# Side-chain swaps in a nanobody against a type IV secretion system protein

The target is a type IV secretion system protein, or possibly one domain of it: MPAAVAGLLSVVAERGGACLVAGPRGAGKTTTLGALLWELPHEVRTILIEDTPELPAASLQSDGRDVQALRTASGDGPSVNATEALRTALRLGEGALAVGEVRGEEASVLYEAMRVGGGDGAVLGTIHGNGPNAVQERLVSDLGVPVQSFAVTDLVVTLAPPTSEHGRGIASIAEIVSHSDDVTFEMLYERNGSTATATGRLERGNSRLVESLAAPGESYAEVLDAIETRTEQFEESVAVKTRGNEPHTDEVQP

The starting nanobody, numbered sequentially along its chain, is: DVQLQESGGGSVQAGGSLTLSCTASGLRFLFYSQGWYRQAPGKERELIATITSPTSTKYKDSVQGRFIITRDNTGDNTKSTVTLQMNRLKPEDTAVYYCNTYRYRSKIQTWGQGTRVTVSS

Predicted complex (target, then binder):
Amino acid sequence: MPAAVAGLLSVVAERGGACLVAGPRGAGKTTTLGALLWELPHEVRTILIEDTPELPAASLQSDGRDVQALRTASGDGPSVNATEALRTALRLGEGALAVGEVRGEEASVLYEAMRVGGGDGAVLGTIHGNGPNAVQERLVSDLGVPVQSFAVTDLVVTLAPPTSEHGRGIASIAEIVSHSDDVTFEMLYERNGSTATATGRLERGNSRLVESLAAPGESYAEVLDAIETRTEQFEESVAVKTRGNEPHTDEVQP
Amino acid sequence: DVQLQESGGGSVQAGGSLTLSCTASGLRFLFYSQGWYRQAPGKERELIATITSPTSTKYKDSVQGRFIITRDNTGDNTKSTVTLQMNRLKPEDTAVYYCNTYRYRSKIQTWGQGTRVTVSS
């Protein structure tokens, strides 16, 4: 993952943004979601909803974070169906909600709760789909999520599978922009060869996501500075590990 | 549900220092930033310092280098203390100082009652 992408995603996660990680099986969706969980504020409670325990709940808990995992009915051990798990998480209060995979009727409950139910929670999740248009089709057309509810999603991160021409990696990062009764996807990053490169939309001042992340009295440029600061921290951590082969914590990985 | 309580205001001579404190509760499970505003008599309230993480702070130019905002979330994670260290105070720093919390998702600001700072020449 390019450091600039990690910086962007870190600031989005830190400020409670709603992010979906999309791609086919084996693209690394769960690994990417797990990395995003480490970027959440340390004090924020996180509810993980998964059928197979792949997210790093134990490591996050060992770091002193308030993390609770709920298993769905298709997994082993104590479990509930995905809709019941979501309703339970919402009753536990505001915080972060991480859904291992969004695939069924729980999608409507999730999006309705995001739109009307609190405003102070963040949602991270994975979903099958090759790009943001496929994600919209699955959520809106197949699962019945209203377009206005889907529009609360801040980012769709699309991963390329290992079998793609340039291997596993970020294929694109799109923000969602509402226009009248529809949404469009504006790319912040697109794959050029083996790596994702900036489209220029962030730098030109055109990102609606960056505008929405700004606090009162914070300019667009100051949000970009926050992203750049995180980018530099990721670059510094990689450089130290490459040169020194020194011990490190799990919080250093993106 | 977020509650803010300021303290530390008072009178000081020019060149002196004061430390303002703001205890915030109800922030656990929220995505937020915290800051200090001030309002001089007859003027509009202005943002002077913000903090979003221990390494992410911003200052208005008029206080840059003199004021230091810090945040301490140690102990019970249901409380946060934000401190504004004010050094080399000038008469134009005389104002009521307000603690502020901004919740990113709901876009709700919460304000403290304010603490008065008077800087005499």

All structures and effects described here come from computational prediction, and binding has not been measured.

## CDR1 and the CDR3 backbone contact

The first design carries Tyr32Trp in CDR1, and predicted affinity decreases relative to the starting nanobody. The tyrosine hydrogen-bonds to target Glu43, whereas the tryptophan finds no lasting partner. The binder also loses the salt bridge from Arg28 to target Asp66 and a backbone hydrogen bond from Ser106 to target Gly119. The bulkier indole may fit this site less well, and the start remains the running best.

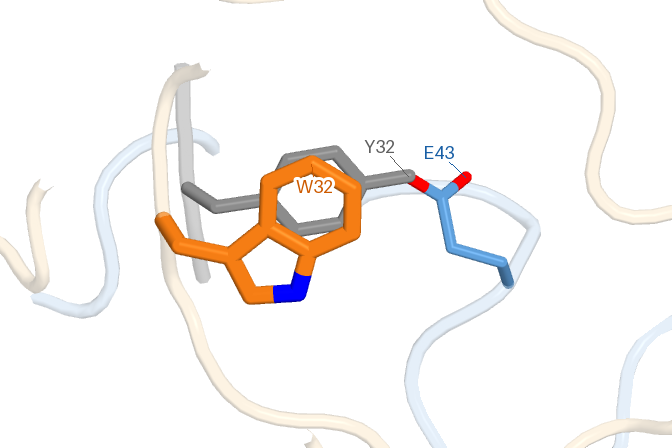
Tyr32Trp is shown near target Glu43, with the old side chain in gray, the new one in orange and target residues in blue. The close-ups each come from a single predicted structure, whose polar contacts are dashed; a bond that most other predictions lack is treated as absent in the text.

Arg28Gly/Lys107Thr, which alters CDR1 and CDR3 together, is predicted to destabilize the complex severely. In the starting design, Arg28 pairs with target Asp66, and Lys107 hydrogen-bonds to the backbone of target Ser212. With both long, basic side chains replaced, the nanobody cannot be placed reliably on the target, so no new contacts can be described. The loss cannot be assigned to either swap alone, and the pair is discarded.

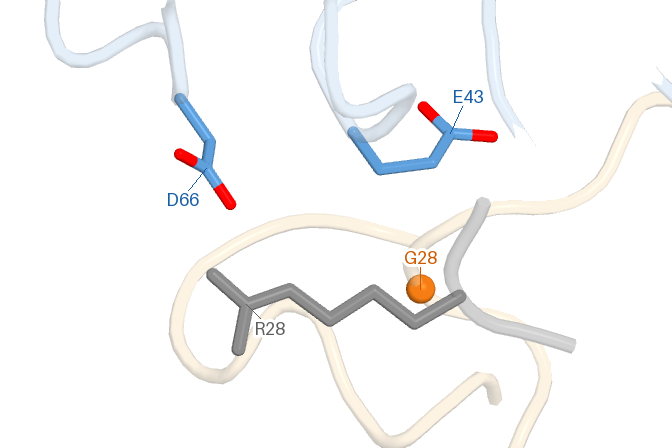
The Arg28Gly site is shown with target Glu43 and Asp66.

With Phe31Leu in CDR1, predicted affinity decreases. The phenyl ring occupies a pocket lined by target Glu14, Arg15, Gly16, Leu40, Pro41, Val44 and Ala122. Leucine keeps only Val44 from this lining and otherwise touches target Asp120 and Gly121. The binder's Leu30 loses its packing on target Glu94 and Asp120, and the Arg28 salt bridge also disappears. Hydrophobicity alone seems insufficient, probably because a branched side chain cannot fill the space of a flat ring, and Phe31 is retained.

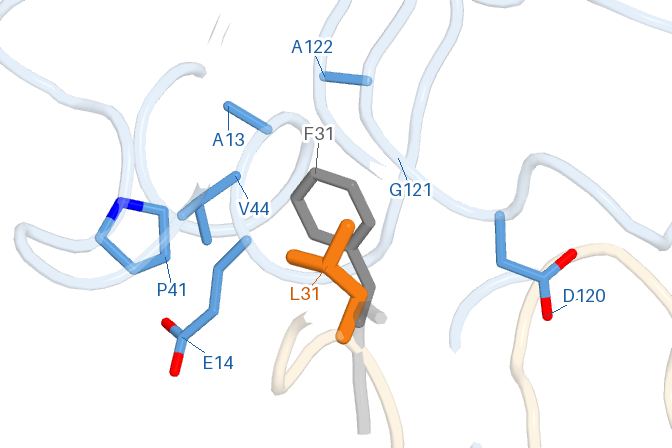
Phe31Leu is shown among target residues including Glu14, Pro41, Val44, Asp120 and Ala122.

## CDR2 and CDR3 beside the target's Ala215–Glu218 loop

Thr52Ile, in CDR2, is predicted to stabilize the complex. The threonine only grazes target Glu14, while the isoleucine packs against target Glu218, plausibly using its larger nonpolar surface to cover the glutamate's methylene groups. Nearby, binder Lys58 gains a salt bridge to target Glu222 and a hydrogen bond to the backbone of target Gly217. The binder's Arg28 salt bridge and the backbone bond from its Ser106 to target Gly119 are both lost, so neither appears essential. This design becomes the running best, and subsequent designs carry Ile52.

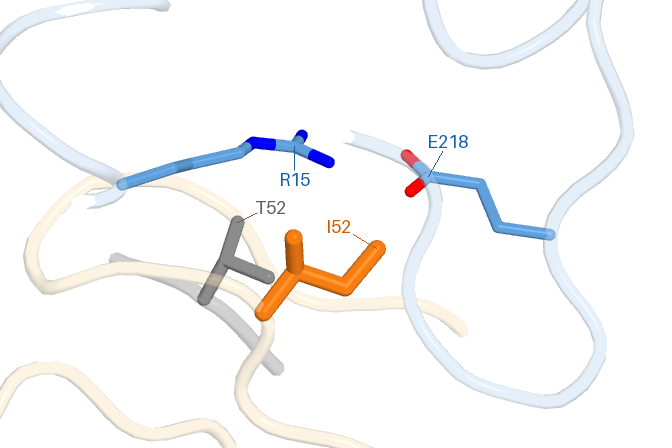
Thr52Ile is shown with target Arg15 and Glu218.

Tyr102Trp in CDR3 leaves predicted affinity essentially unchanged. Both side chains rest on target Ala215 and Pro216, a small nonpolar patch of the kind that aromatic faces cover well. The larger ring reaches no additional partner, and the tyrosine hydroxyl appears dispensable. The running best keeps Tyr102.

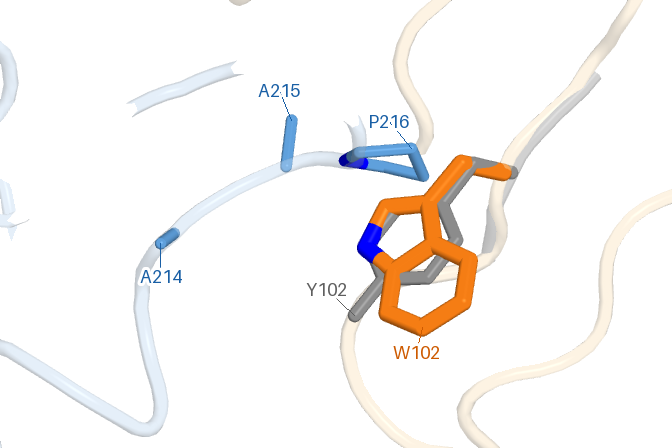
Tyr102Trp is shown beside target Ala214, Ala215 and Pro216.

## The CDR1 pocket and its surroundings

Predicted affinity decreases with Leu30Arg in CDR1. Leucine lies against target Glu94 and Asp120, but the arginine forms a salt bridge with neither and only brushes target Glu43. Next door, binder Phe31 loses contact with target Leu40 and Ala122. Binder Arg105 gives up its salt bridge to target Asp154, although it gains a hydrogen bond to the backbone of target Gly121. A positive charge that looks suited to these acidic neighbors thus seems to disturb existing contacts without finding a partner, and the swap is dropped.

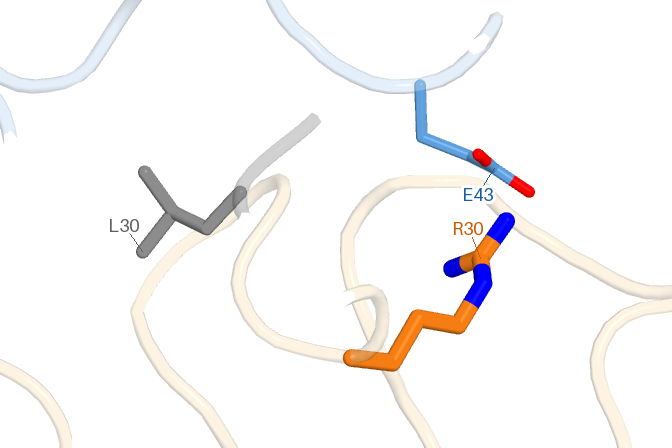
Leu30Arg is shown near target Glu43, with the old binder superimposed on the new pose.

The design carrying Phe31Tyr is predicted to destabilize the complex. The ring stays in contact with much of the pocket, losing target Leu40 and Gly95 while gaining target Ala96, Asp120 and Gly121. The added hydroxyl makes no hydrogen bond to the target. Burying an unpaired polar group, or moving the ring to make room for it, could account for the penalty. Phenylalanine stays in the running best.

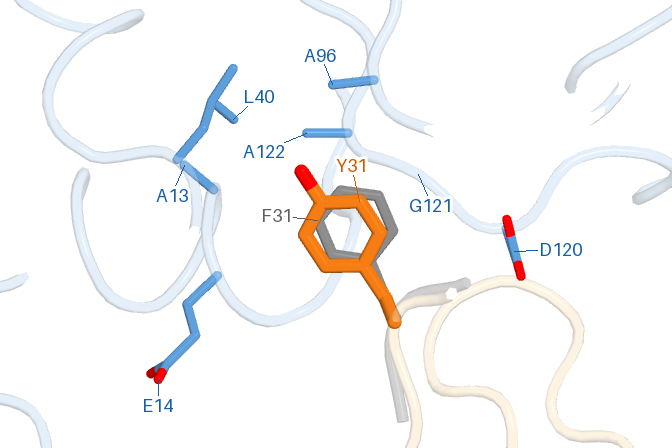
Phe31Tyr is shown with surrounding target residues, including Glu14, Leu40, Ala96, Asp120 and Ala122.

## CDR3 on the Ala215–Pro216 patch

For Tyr102Leu, predicted affinity decreases. Tyrosine spans target Ala215 and Pro216, whereas leucine reaches only the proline. Binder Leu47, in the framework, now also touches that proline, and binder Arg105 exchanges its hydrogen bond to the target Gly16 backbone for one to the Val152 backbone. Because tryptophan is tolerated here, the likely requirement is a broad aromatic face that covers the whole patch. The swap is not carried forward.

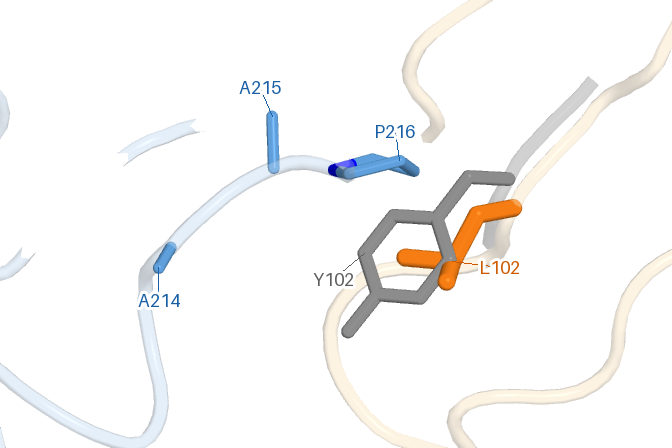
Tyr102Leu is shown beside target Ala214, Ala215 and Pro216.

## CDR1 positions 29 to 31

Phe29Pro has no appreciable effect on predicted affinity. Phenylalanine packs against target Arg45, and proline contacts target Glu43 instead. Binder Arg105 also loses its hydrogen bond and packing with target Gly16. Tolerance of so different a residue suggests that the ring at position 29 contributes much less than the one at position 31. The running best is unchanged.

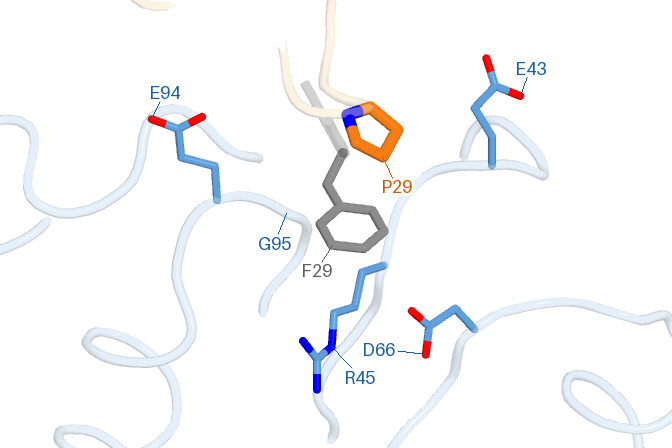
Phe29Pro is shown with target Glu43, Arg45, Asp66, Glu94 and Gly95.

Phe31Asn is predicted to destabilize the complex. The asparagine hydrogen-bonds to the backbones of target Glu14 and Asp120 and packs on Val44 and Asp120, but it leaves most of the pocket lining untouched. Elsewhere, binder Leu47 gains contact with target Gly217, while binder Arg105 gains a hydrogen bond to the target Met114 backbone and stops packing on Gly16. The new polar bonds apparently fail to compensate for the lost burial of the phenyl ring, and the swap is rejected.

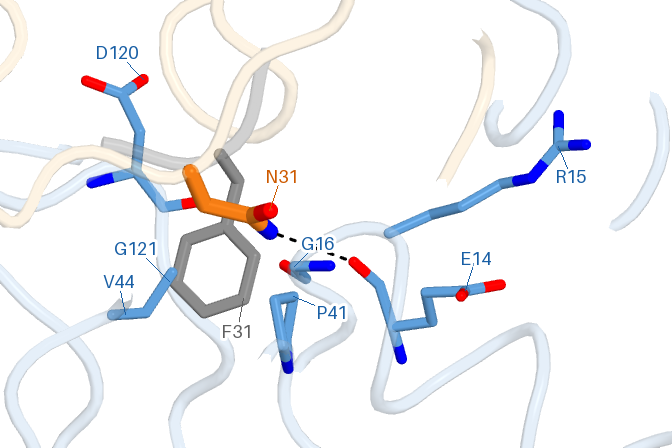
Phe31Asn is shown among target residues including Glu14, Gly16, Pro41, Val44 and Asp120.

## CDR1 and CDR3 around the target's Asp120 and Arg15

With Leu30Gln/Ser106Thr, predicted affinity stays about level. Glutamine moves from the leucine's partners, target Glu94 and Asp120, to target Pro41 and Val44. In CDR3, threonine keeps neither of the hydrogen bonds that the serine's side chain and backbone make to target Asp120. That aspartate instead accepts hydrogen bonds from binder Tyr32 and the backbone of binder Arg28. It also touches binder Phe31, which loses target Arg15, Leu40 and Ala122. The gains and losses may offset one another, but the two swaps cannot be judged separately, and neither is kept.

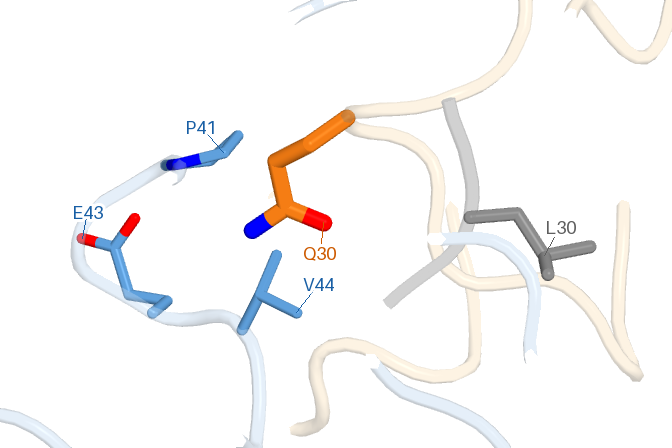
Leu30Gln is shown with target Pro41, Glu43 and Val44, with the old binder superimposed on the new pose.

Predicted affinity decreases when CDR3 carries Tyr104Met. Both residues pack on target Arg15 and Ala215, and binder Phe31 even gains a contact with target Ala96, so the contacts do not explain the result. One possibility is that a rigid aromatic ring lies against the arginine more favorably than a flexible thioether chain does. The running best retains Tyr104.

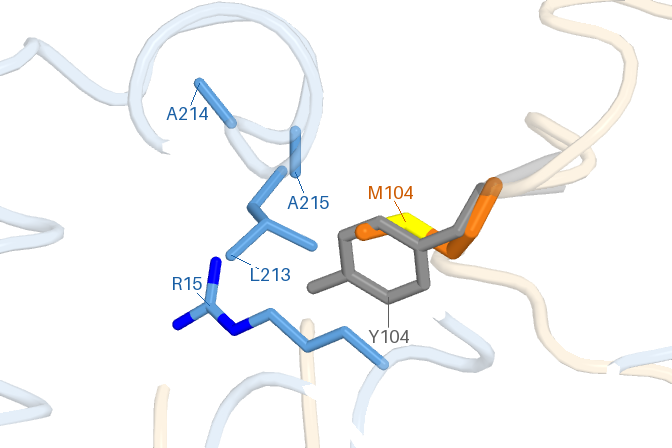
Tyr104Met is shown with target Arg15, Leu213, Ala214 and Ala215.

## The flanks of CDR1 and the Pro216 contact

Combining two earlier swaps as Phe29Pro/Tyr102Leu is predicted to destabilize the complex. Position 29 loses its packing on target Arg45, and the proline only skims target Glu94 and Gly95. As before, Leu102 touches target Pro216 without reaching Ala215, binder Leu47 joins it on the proline, and binder Arg105 bonds to the target Val152 backbone. Since Phe29Pro is neutral alone and Tyr102Leu is unfavorable alone, the leucine is the more likely cause. The pair is set aside.

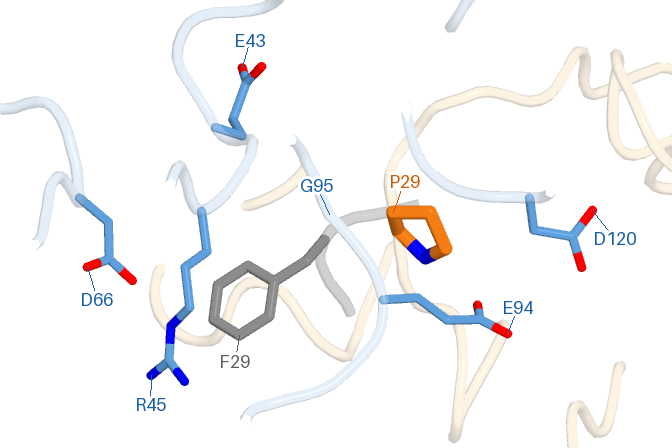
Phe29Pro is shown with nearby target residues, including Glu43, Arg45, Glu94 and Gly95.

Tyr32Trp is now made in the Ile52 background, where predicted affinity again decreases. Here the tyrosine has only marginal contact with target Glu43, and the tryptophan has similarly marginal contact with target Glu94. Binder Arg105 stops packing on target Gly16. Loss of the hydrogen bond to Glu43 therefore cannot explain both tryptophan results. The larger ring may instead perturb neighboring binder loops, and Tyr32 is kept.

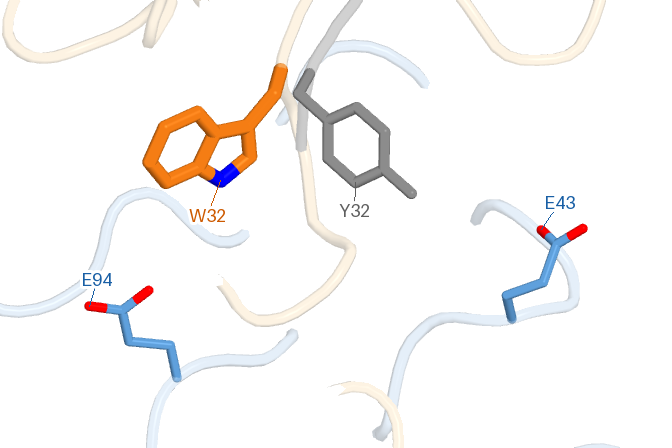
Tyr32Trp is shown between target Glu43 and Glu94.

## Contacts along the target's Glu14–Arg15 helix

Predicted affinity increases with Ser53Thr in CDR2. Serine makes only glancing contact with target Glu14, whereas threonine packs against it. Threonine preserves the hydroxyl and adds a methyl group, which probably closes a small gap against this helical residue. The design, now carrying Ile52 and Thr53, becomes the running best.

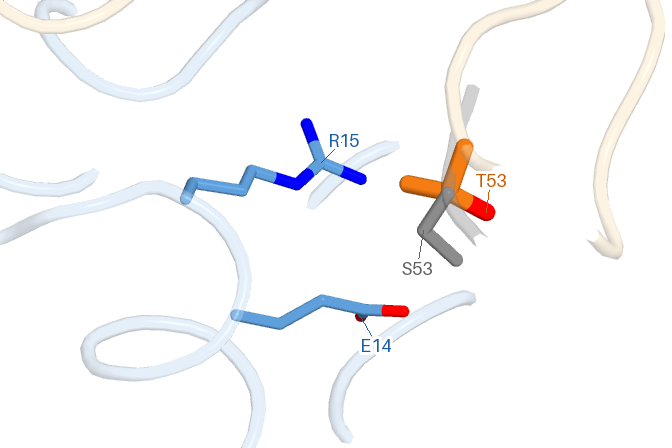
Ser53Thr is shown with target Glu14 and Arg15.

Phe31Gly/Tyr104Val produces a large decrease in predicted affinity. Glycine has no side chain to fill the Phe31 pocket and holds no persistent contact with the target. Tyr104 packs on target Arg15, Leu213 and Ala215, of which valine keeps only Leu213. The nanobody shifts on the target, with its Phe29 leaving target Arg45, its Leu30 leaving target Glu94, and its Leu47 meeting target Pro216. Removing both rings probably takes away anchors in CDR1 and CDR3 at once, although their shares cannot be separated. Neither swap is retained.

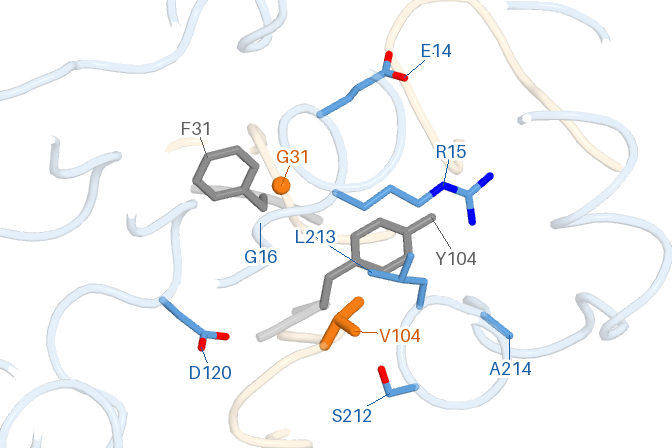
Phe31Gly/Tyr104Val is shown with target residues including Glu14, Arg15, Gly16, Asp120 and Leu213.

Ser56Arg/Tyr104Phe is predicted to stabilize the complex. In CDR2, Ser56 has no regular partner, whereas arginine reaches a target helix, forming a salt bridge with Asp225, hydrogen-bonding to the Glu222 backbone and packing on Asp225 and Ala226. It also comes close to the like charge of target Arg15, a possible cost. Phe104 keeps a ring against target Arg15 and Ala215 but loses Leu213, and binder Thr53 gains packing on target Arg15. The arginine's new contacts offer a plausible explanation, but neither swap is tested alone. Both enter the running best.

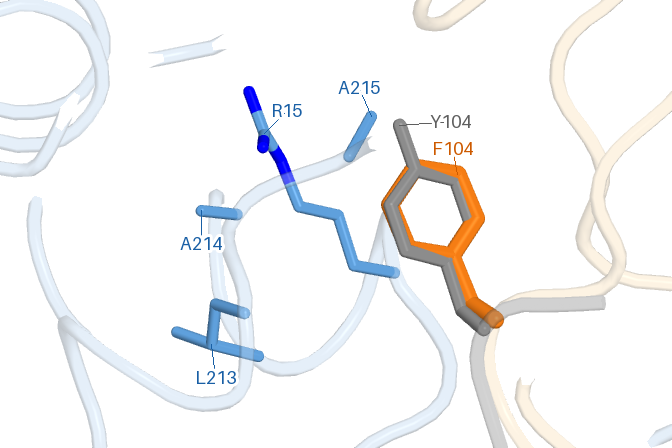
Tyr104Phe is shown with target Arg15, Leu213, Ala214 and Ala215.

## The assembled interface

The best design overall is Thr52Ile/Ser53Thr/Ser56Arg/Tyr104Phe. Its predicted affinity increases greatly over the start, and its interface is modelled with confidence.

Its sequence is: DVQLQESGGGSVQAGGSLTLSCTASGLRFLFYSQGWYRQAPGKERELIATIITPTRTKYKDSVQGRFIITRDNTGDNTKSTVTLQMNRLKPEDTAVYYCNTYRFRSKIQTWGQGTRVTVSS

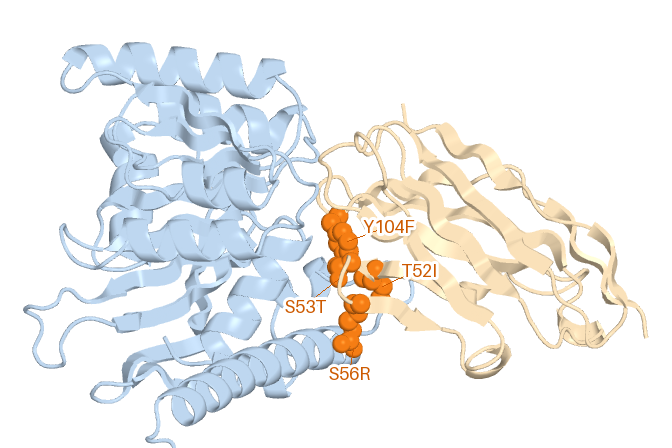
The whole final complex is shown with the target in pale blue, the binder in pale orange and the side chains that differ from the start as orange spheres.

## What the predictions favor

The predictions favor aromatic anchors in CDR1 and CDR3. Binder position 31 suits phenylalanine, which fills the pocket between the target's Glu14–Gly16 segment and its Leu40, Pro41, Val44 and Ala122. Position 102 accepts tyrosine or tryptophan over target Ala215 and Pro216. Position 104 appears to need a ring, tyrosine or phenylalanine, against target Arg15 and Ala215.

The predicted gains all involve CDR2. Slightly larger, beta-branched side chains improve packing, with Ile52 against target Glu218 and Thr53 against target Glu14. Long basic side chains complement the target's acidic helix, where binder Lys58 pairs with Glu222 and binder Arg56 with Asp225, although Arg56 is supported only in combination with Phe104. In CDR3, the best design retains salt bridges from Arg103 to target Asp120 and from Arg105 to target Asp154, along with hydrogen bonds from Ser106 to target Asp120 and from Lys107 to the target Ser212 backbone.

The predictions disfavor smaller or more polar residues at binder position 31, including tyrosine, as well as leucine at 102, methionine at 104, tryptophan at 32, arginine at 30 and the joint replacement of Arg28 and Lys107. Position 29 is more forgiving. Overall, they favor keeping the aromatic anchors, filling small gaps along CDR2, and adding positive charge only where it can reach an acidic partner.